The target is an alphaproteobacterial protein containing a transcriptional coactivator p15 (PC4) C-terminal domain.

Target sequence: MSNSDTDTIVATIPKNATEELRVTLTSYNGHPLVDLRLFTEYRSTGEIGPTRKGLTVSVALLPQIIAGLQDAEAEARQRGLL

Starting antibody Fv, numbered sequentially along each chain: VH: EVQLVQSGAEVKKPGESLKISCKGSGYTFTDSYIGWVRQMPGKGLEWMGIIEPEFGIIRYSPSFQGQVTISADKSITTAYLQWSSLKASDTAMYYCARIKKGWSTEEADLWGQGTLVTVSS VL: DIVMTQTPLSSPVTLGQPASISCRSSQSVSDSDGDKDLSWLQQRPGQPPRLLIYEASTRASGVPDRFSGSGAGTDFTLKISRVEAEDVGVYYCMQDYFRPDTFGGGTKVEIK

All structures and binding effects described here are computed predictions, not experimental measurements.

Trial 1 makes the light-chain change Y97T in CDR-L3. The tyrosine hydrogen-bonds to target E19, rests against L38, T40, T51 and K53, and pairs its backbone with that of R52. The change is predicted to be detrimental to binding, so the starting design remains the parent, the best design so far. The variant has no reliable bound pose, probably because threonine is too short to replace the ring and its outlying hydroxyl.

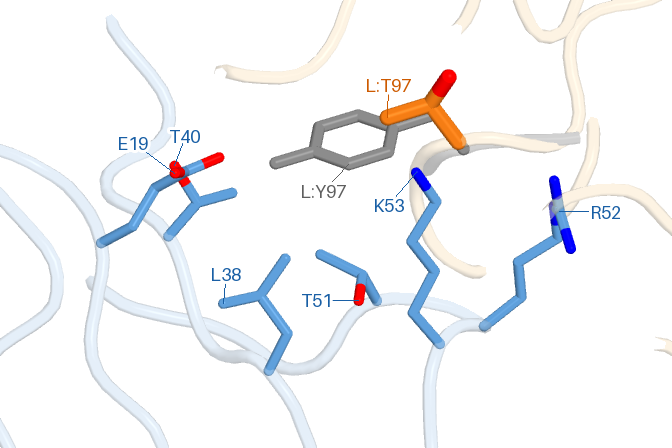
Light-chain Y97T, with the old side chain gray, the new one orange, and target residues including E19, T40 and K53 blue. Only one of the repeated predictions is pictured each time, with dashes for its possible hydrogen bonds; the text follows the consensus of the predictions, so the two can differ.

Trial 2 makes heavy-chain W103F in CDR-H3, where the tryptophan lies against target L21, K53 and G54. One would expect this variant to bind about as tightly as the parent, which stays. Phenylalanine keeps target G54 but trades the other contacts for L36 and L55, apparently an even exchange in this setting.

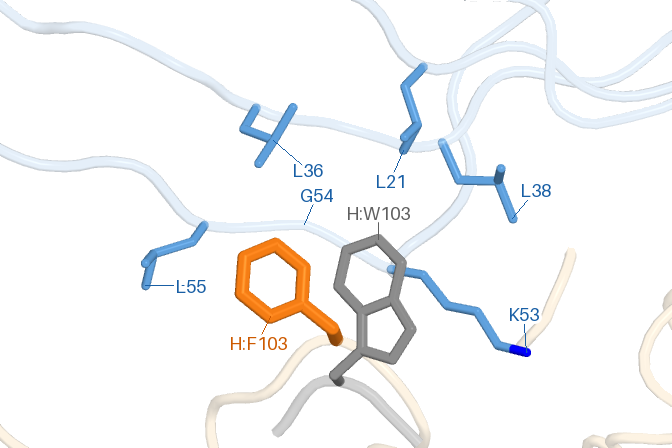
Heavy-chain W103F beside target L21, L36, K53, G54 and L55.

Trial 3 makes heavy-chain E107G, at a CDR-H3 position with no persistent target contact. In silico, affinity improves greatly, and the variant becomes the parent. Glycine has no persistent contact either, but backbone hydrogen bonds appear from heavy-chain K100 and G102 to target R52, and from heavy-chain W103 to target K53, while some other contacts lapse. The benefit seems indirect: added flexibility or the loss of a charge may let the loop settle differently.

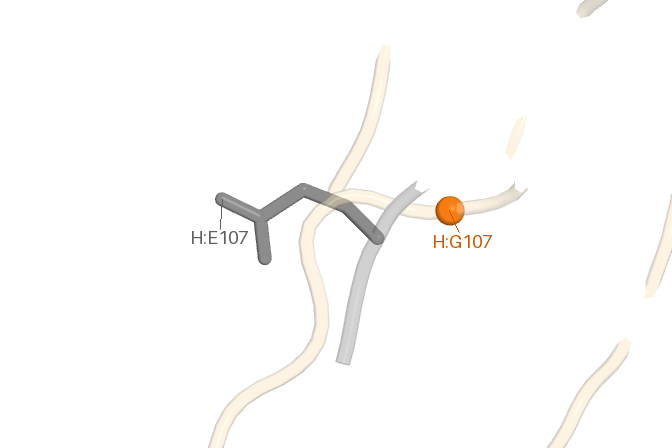
Heavy-chain E107G, with no target residue near enough to draw.

Trial 4 combines heavy-chain S104W with light-chain S32Y and Y97M. Heavy-chain S104 grazes target R52, light-chain S32 hydrogen-bonds to target K15 and E19, and light-chain Y97 has the contacts described earlier. With these introduced, the predicted verdict is severe impairment. No convincing complex emerges. Losing the tyrosine is a plausible cause, given trial 1, but large rings replacing serines could also crowd the interface.

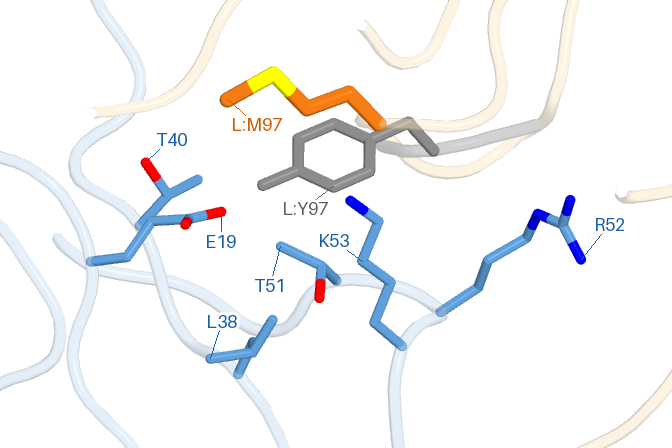
Light-chain Y97M among target E19, L38, T40, T51, R52 and K53.

Trial 5 combines heavy-chain F55I, I57W and G102E. In CDR-H2, F55 touches target H31 and L33 and has a backbone hydrogen bond to N29, while neighboring I57 leans on target Y28. In CDR-H3, G102 has a backbone hydrogen bond to target R52. This sequence is modelled to bind far more loosely than the parent. It cannot be placed with confidence, and this trial alone cannot divide the blame.

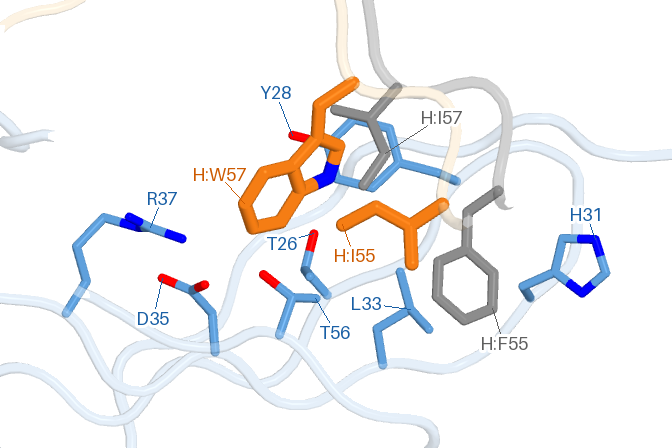
Heavy-chain F55I and I57W laid onto the earlier design's pose, near target Y28, H31, L33 and T56.

Trial 6 takes heavy-chain F55I alone, replacing the ring that meets target H31 and L33. The change is predicted to harm binding. Isoleucine keeps target L33 and reaches T56 but gives up H31, and heavy-chain W103 loses its backbone hydrogen bond to target K53. A flat aromatic face probably suits the histidine better than a branched side chain does.

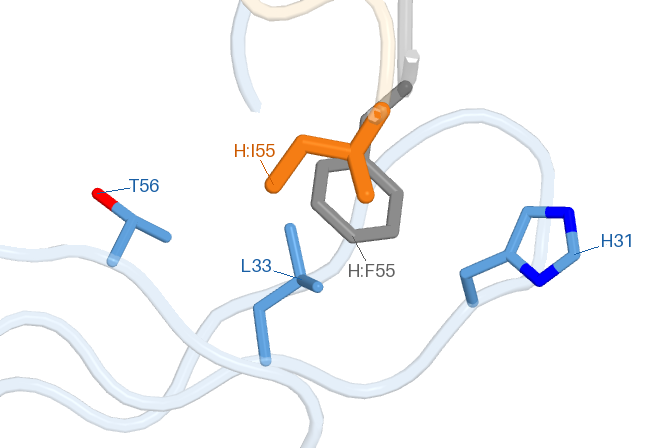
Heavy-chain F55I with target H31, L33 and T56.

Trial 7 makes light-chain R99Q in CDR-L3. The arginine has a backbone hydrogen bond to target Y42 and sits near target R37, another positive charge. The variant is expected to bind about as tightly as the parent, and is not kept. Glutamine preserves the bond, removes the repulsion and touches target T51, but lost heavy-chain contacts with target R52 may cancel any gain.

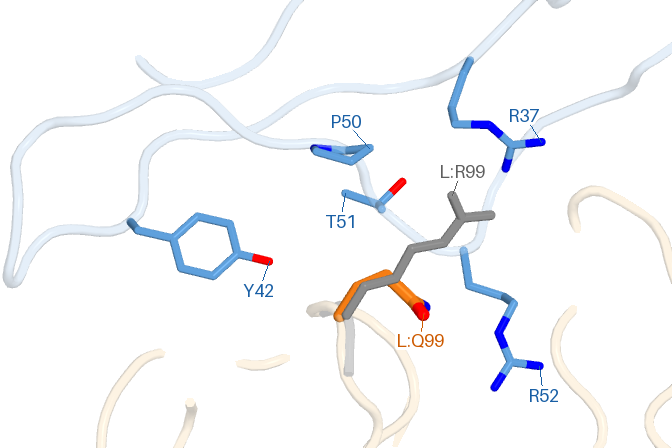
Light-chain R99Q near target R37, Y42 and T51.

Trial 8 isolates heavy-chain I57W, at the residue resting on target Y28. Computed affinity declines sharply relative to the parent. With no dependable pose to inspect, the likeliest inference is that the indole is too bulky here. This change could by itself explain the large loss in trial 5.

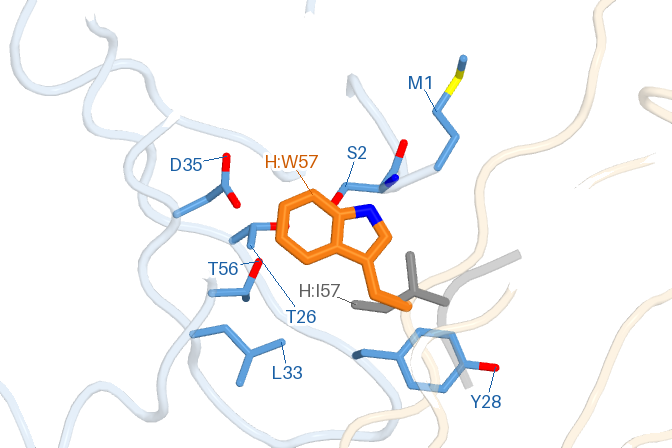
Heavy-chain I57W near target T26, Y28, L33 and T56.

Trial 9 makes heavy-chain W103Y. In this parent, the tryptophan contacts target L38, K53 and G54 and has a backbone hydrogen bond to K53. The computed verdict is a large impairment. Tyrosine loses that packing and makes only a backbone hydrogen bond to target R52. Its hydroxyl may be costly to bury in this leucine-rich patch.

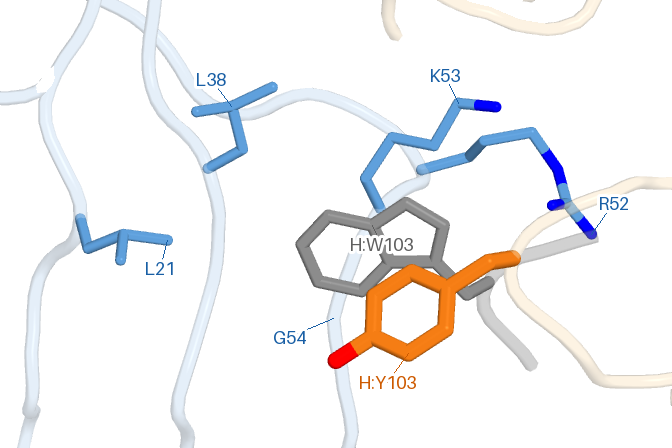
Heavy-chain W103Y with target L21, L38, R52, K53 and G54.

Trial 10 makes light-chain R99F, again replacing the arginine beside target R37 and Y42. The sequence is predicted to bind with essentially unchanged tightness, so the parent stays. Phenylalanine retains the backbone bond and covers target P50, T51 and R52. Heavy-chain K100, G102 and T105 meanwhile let go of target R52, which may offset the new packing.

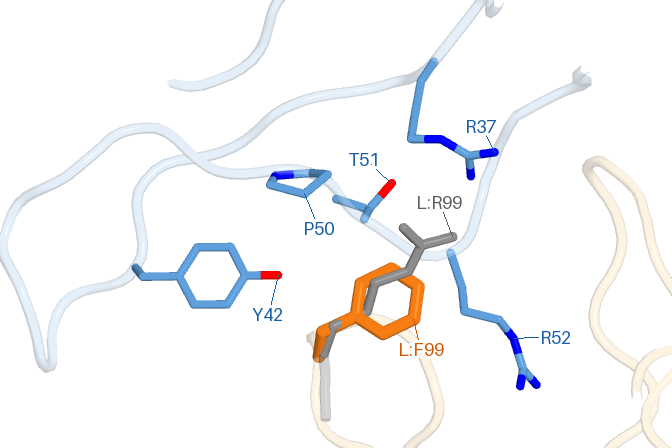
Light-chain R99F beside target R37, Y42, P50, T51 and R52.

Trial 11 makes heavy-chain W103F with E107G now present, replacing the indole that lies on target L38, K53 and G54. Applied to this binder, the change is predicted to be beneficial, and it joins the parent. Phenylalanine keeps that packing and adds target L21 and L36, suggesting that a compact, nonpolar ring fits better among the leucines. The same change is neutral in trial 2, so its value appears to depend on the loop around it.

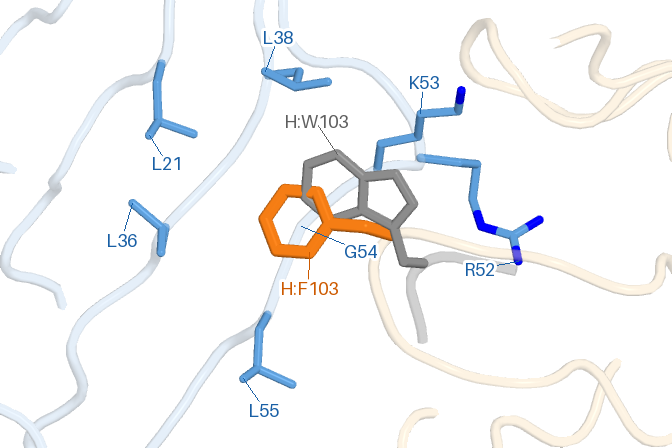
Heavy-chain W103F among target L21, L36, L38, K53 and G54.

Trial 12 makes light-chain D96W, at a CDR-L3 aspartate that only brushes target R52. One would expect this variant to bind much more weakly than the parent. Tryptophan does lie against target R52, but heavy-chain F103 loses target K53 and G54. The added bulk seems to buy a local contact at the expense of more useful packing.

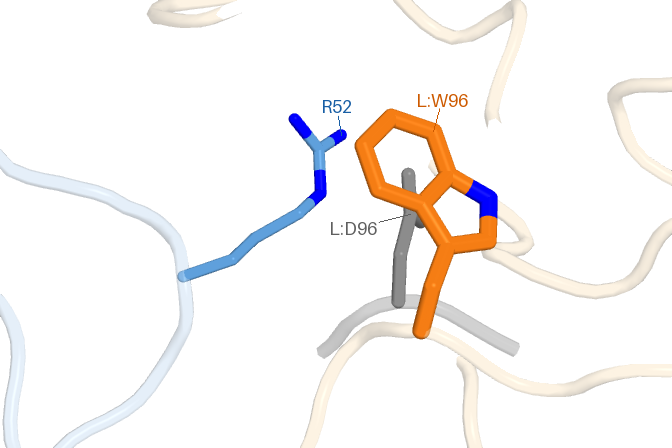
Light-chain D96W next to target R52.

Trial 13 combines light-chain D31G, D33N and Y97N. In CDR-L1, D31 forms a salt bridge with target K53, while D33 forms one with target K15 and hydrogen-bonds to N16. Both lie near target E19, the hydrogen-bond partner of light-chain Y97. In silico, affinity falls far below the parent's. No trustworthy pose results, perhaps because the salt bridges and the tyrosine's packing are removed together.

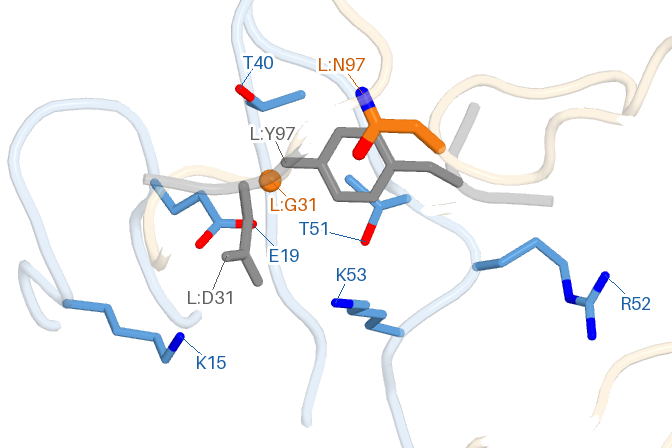
Light-chain Y97N and D31G laid onto the earlier design's pose, near target K15, E19, T40 and K53.

Trial 14 combines heavy-chain R59S with light-chain D33N and D96S. Heavy-chain R59 skims target M1 and S2, light-chain D33 pairs with target K15, and light-chain D96 lightly meets target R52. The predicted verdict is impairment. Heavy-chain S59 has no lasting contact, light-chain S96 remains marginal, and light-chain N33 keeps only a hydrogen bond to target K15. The lost salt bridge is a reasonable suspect, though it is not tested alone.

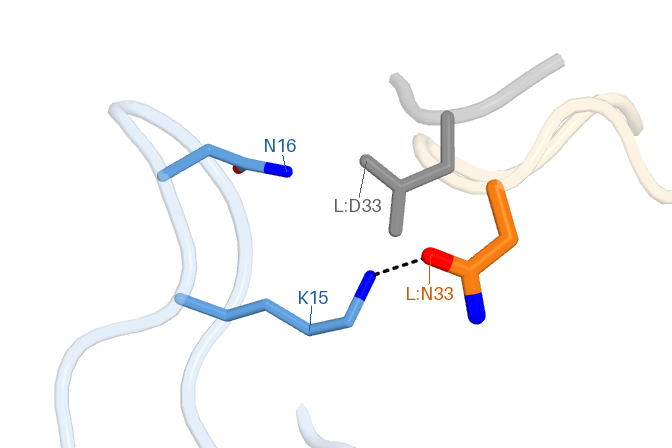
Light-chain D33N with target K15 and N16.

Trial 15 makes light-chain Q27K in CDR-L1. The glutamine hydrogen-bonds to the backbone of target E41 and R43 and rests against R43. The resulting sequence is modelled to bind far more loosely, and its position on the target is uncertain. An amide both donates and accepts hydrogen bonds, whereas lysine's side chain only donates and would probably be repelled by target R43.

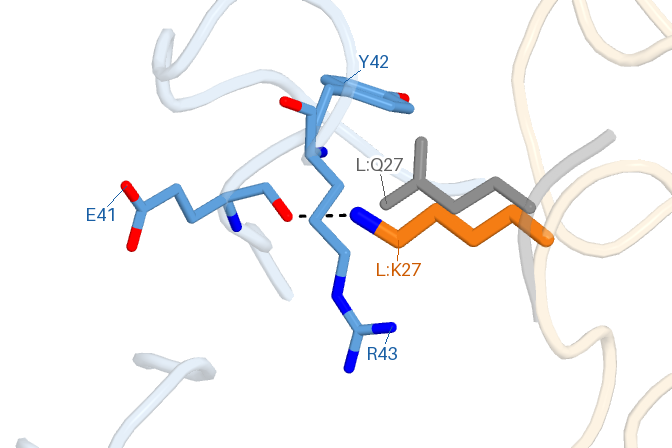
Light-chain Q27K beside target E41, Y42 and R43.

Trial 16 combines heavy-chain Y33E and I99L with light-chain R99Y. Heavy-chain Y33, in CDR-H1, grazes target R37 and R52, and heavy-chain I99, in CDR-H3, grazes R52. Light-chain R99 now touches target R37 and P50, alongside its backbone bond to Y42. Together the changes are predicted to benefit binding, and all enter the parent.

Heavy-chain E33 forms a salt bridge with target R52, while heavy-chain L99 remains peripheral. Light-chain Y99 keeps the backbone bond and covers target P50, T51 and R52. The salt bridge is an attractive explanation, since similar ring packing is neutral in trial 10, but no single change can be credited.

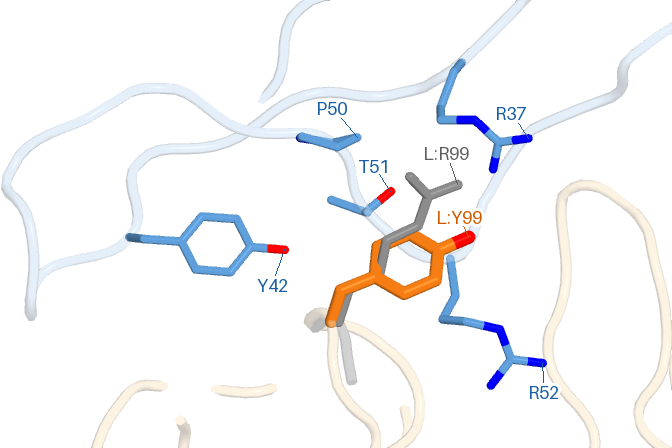
Light-chain R99Y near target R37, Y42, P50, T51 and R52.

Trial 17 makes heavy-chain F103W, replacing the ring set among target L21, L36, L38, K53 and G54. One would expect weaker binding than the parent's. Tryptophan gains target R37 and a backbone hydrogen bond to K53 but loses L38, and light-chain contacts shift. The contacts do not clearly explain the loss, though it agrees with trial 11.

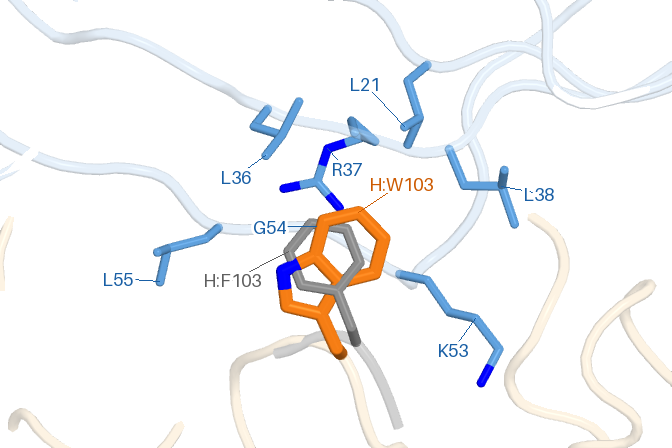
Heavy-chain F103W among target L21, L36, R37, L38 and K53.

Trial 18 combines heavy-chain I50Y and I58Q, both in CDR-H2, with light-chain F98L in CDR-L3. Heavy-chain I50 just reaches target R52, heavy-chain I58 bonds through its backbone to target N3, and light-chain F98 lies on target T40 and Y42. Computed affinity declines relative to the parent. Heavy-chain Y50 stays marginal and Q58 adds contact with target N3, while light-chain L98 trades target T40 for T51. Heavy-chain F103 also loses target L21, so disturbed aromatic packing may outweigh the gains.

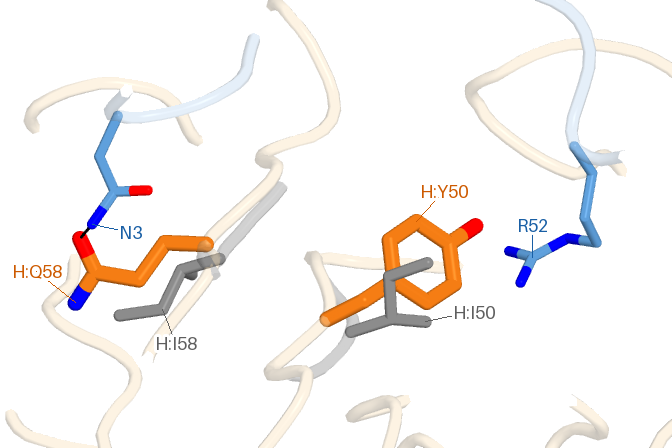
Heavy-chain I58Q and I50Y with target N3 and R52.

The best design overall is that of trial 16, carrying heavy-chain Y33E, I99L, W103F and E107G with light-chain R99Y. It is predicted to bind far better than the starting design, with a confidently modelled interface.

Final sequence: VH: EVQLVQSGAEVKKPGESLKISCKGSGYTFTDSEIGWVRQMPGKGLEWMGIIEPEFGIIRYSPSFQGQVTISADKSITTAYLQWSSLKASDTAMYYCARLKKGFSTEGADLWGQGTLVTVSS VL: DIVMTQTPLSSPVTLGQPASISCRSSQSVSDSDGDKDLSWLQQRPGQPPRLLIYEASTRASGVPDRFSGSGAGTDFTLKISRVEAEDVGVYYCMQDYFYPDTFGGGTKVEIK

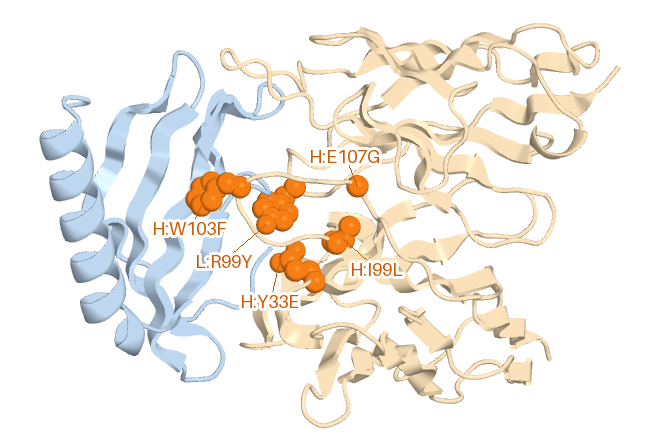
The whole final complex, with the target pale blue, the binder pale orange, and side chains that differ from the start as orange spheres.

The predictions favor a binder that surrounds the target's P50 to G54 stretch with aromatic rings and acidic side chains. At heavy-chain 103 they prefer phenylalanine against target L21, L36 and L38, provided heavy-chain 107 is glycine. Light-chain 97 calls for tyrosine, which both packs and hydrogen-bonds to target E19. Acidic residues meet the target's positive charges: heavy-chain E33 and light-chain D101 pair with target R52, light-chain D35 and D37 with target K53, and light-chain D33 with target K15, although none is tested alone.

Around this center, the predictions favor an aromatic ring at heavy-chain 55, a modest hydrophobic side chain at heavy-chain 57, glutamine at light-chain 27 and, less certainly, phenylalanine at light-chain 98. Light-chain 99 is tolerant, probably because its bond to target Y42 uses the backbone. They disfavor tryptophan at heavy-chain 57 or light-chain 96, tyrosine at heavy-chain 103, lysine at light-chain 27 beside target R43, and giving up the ring of light-chain Y97.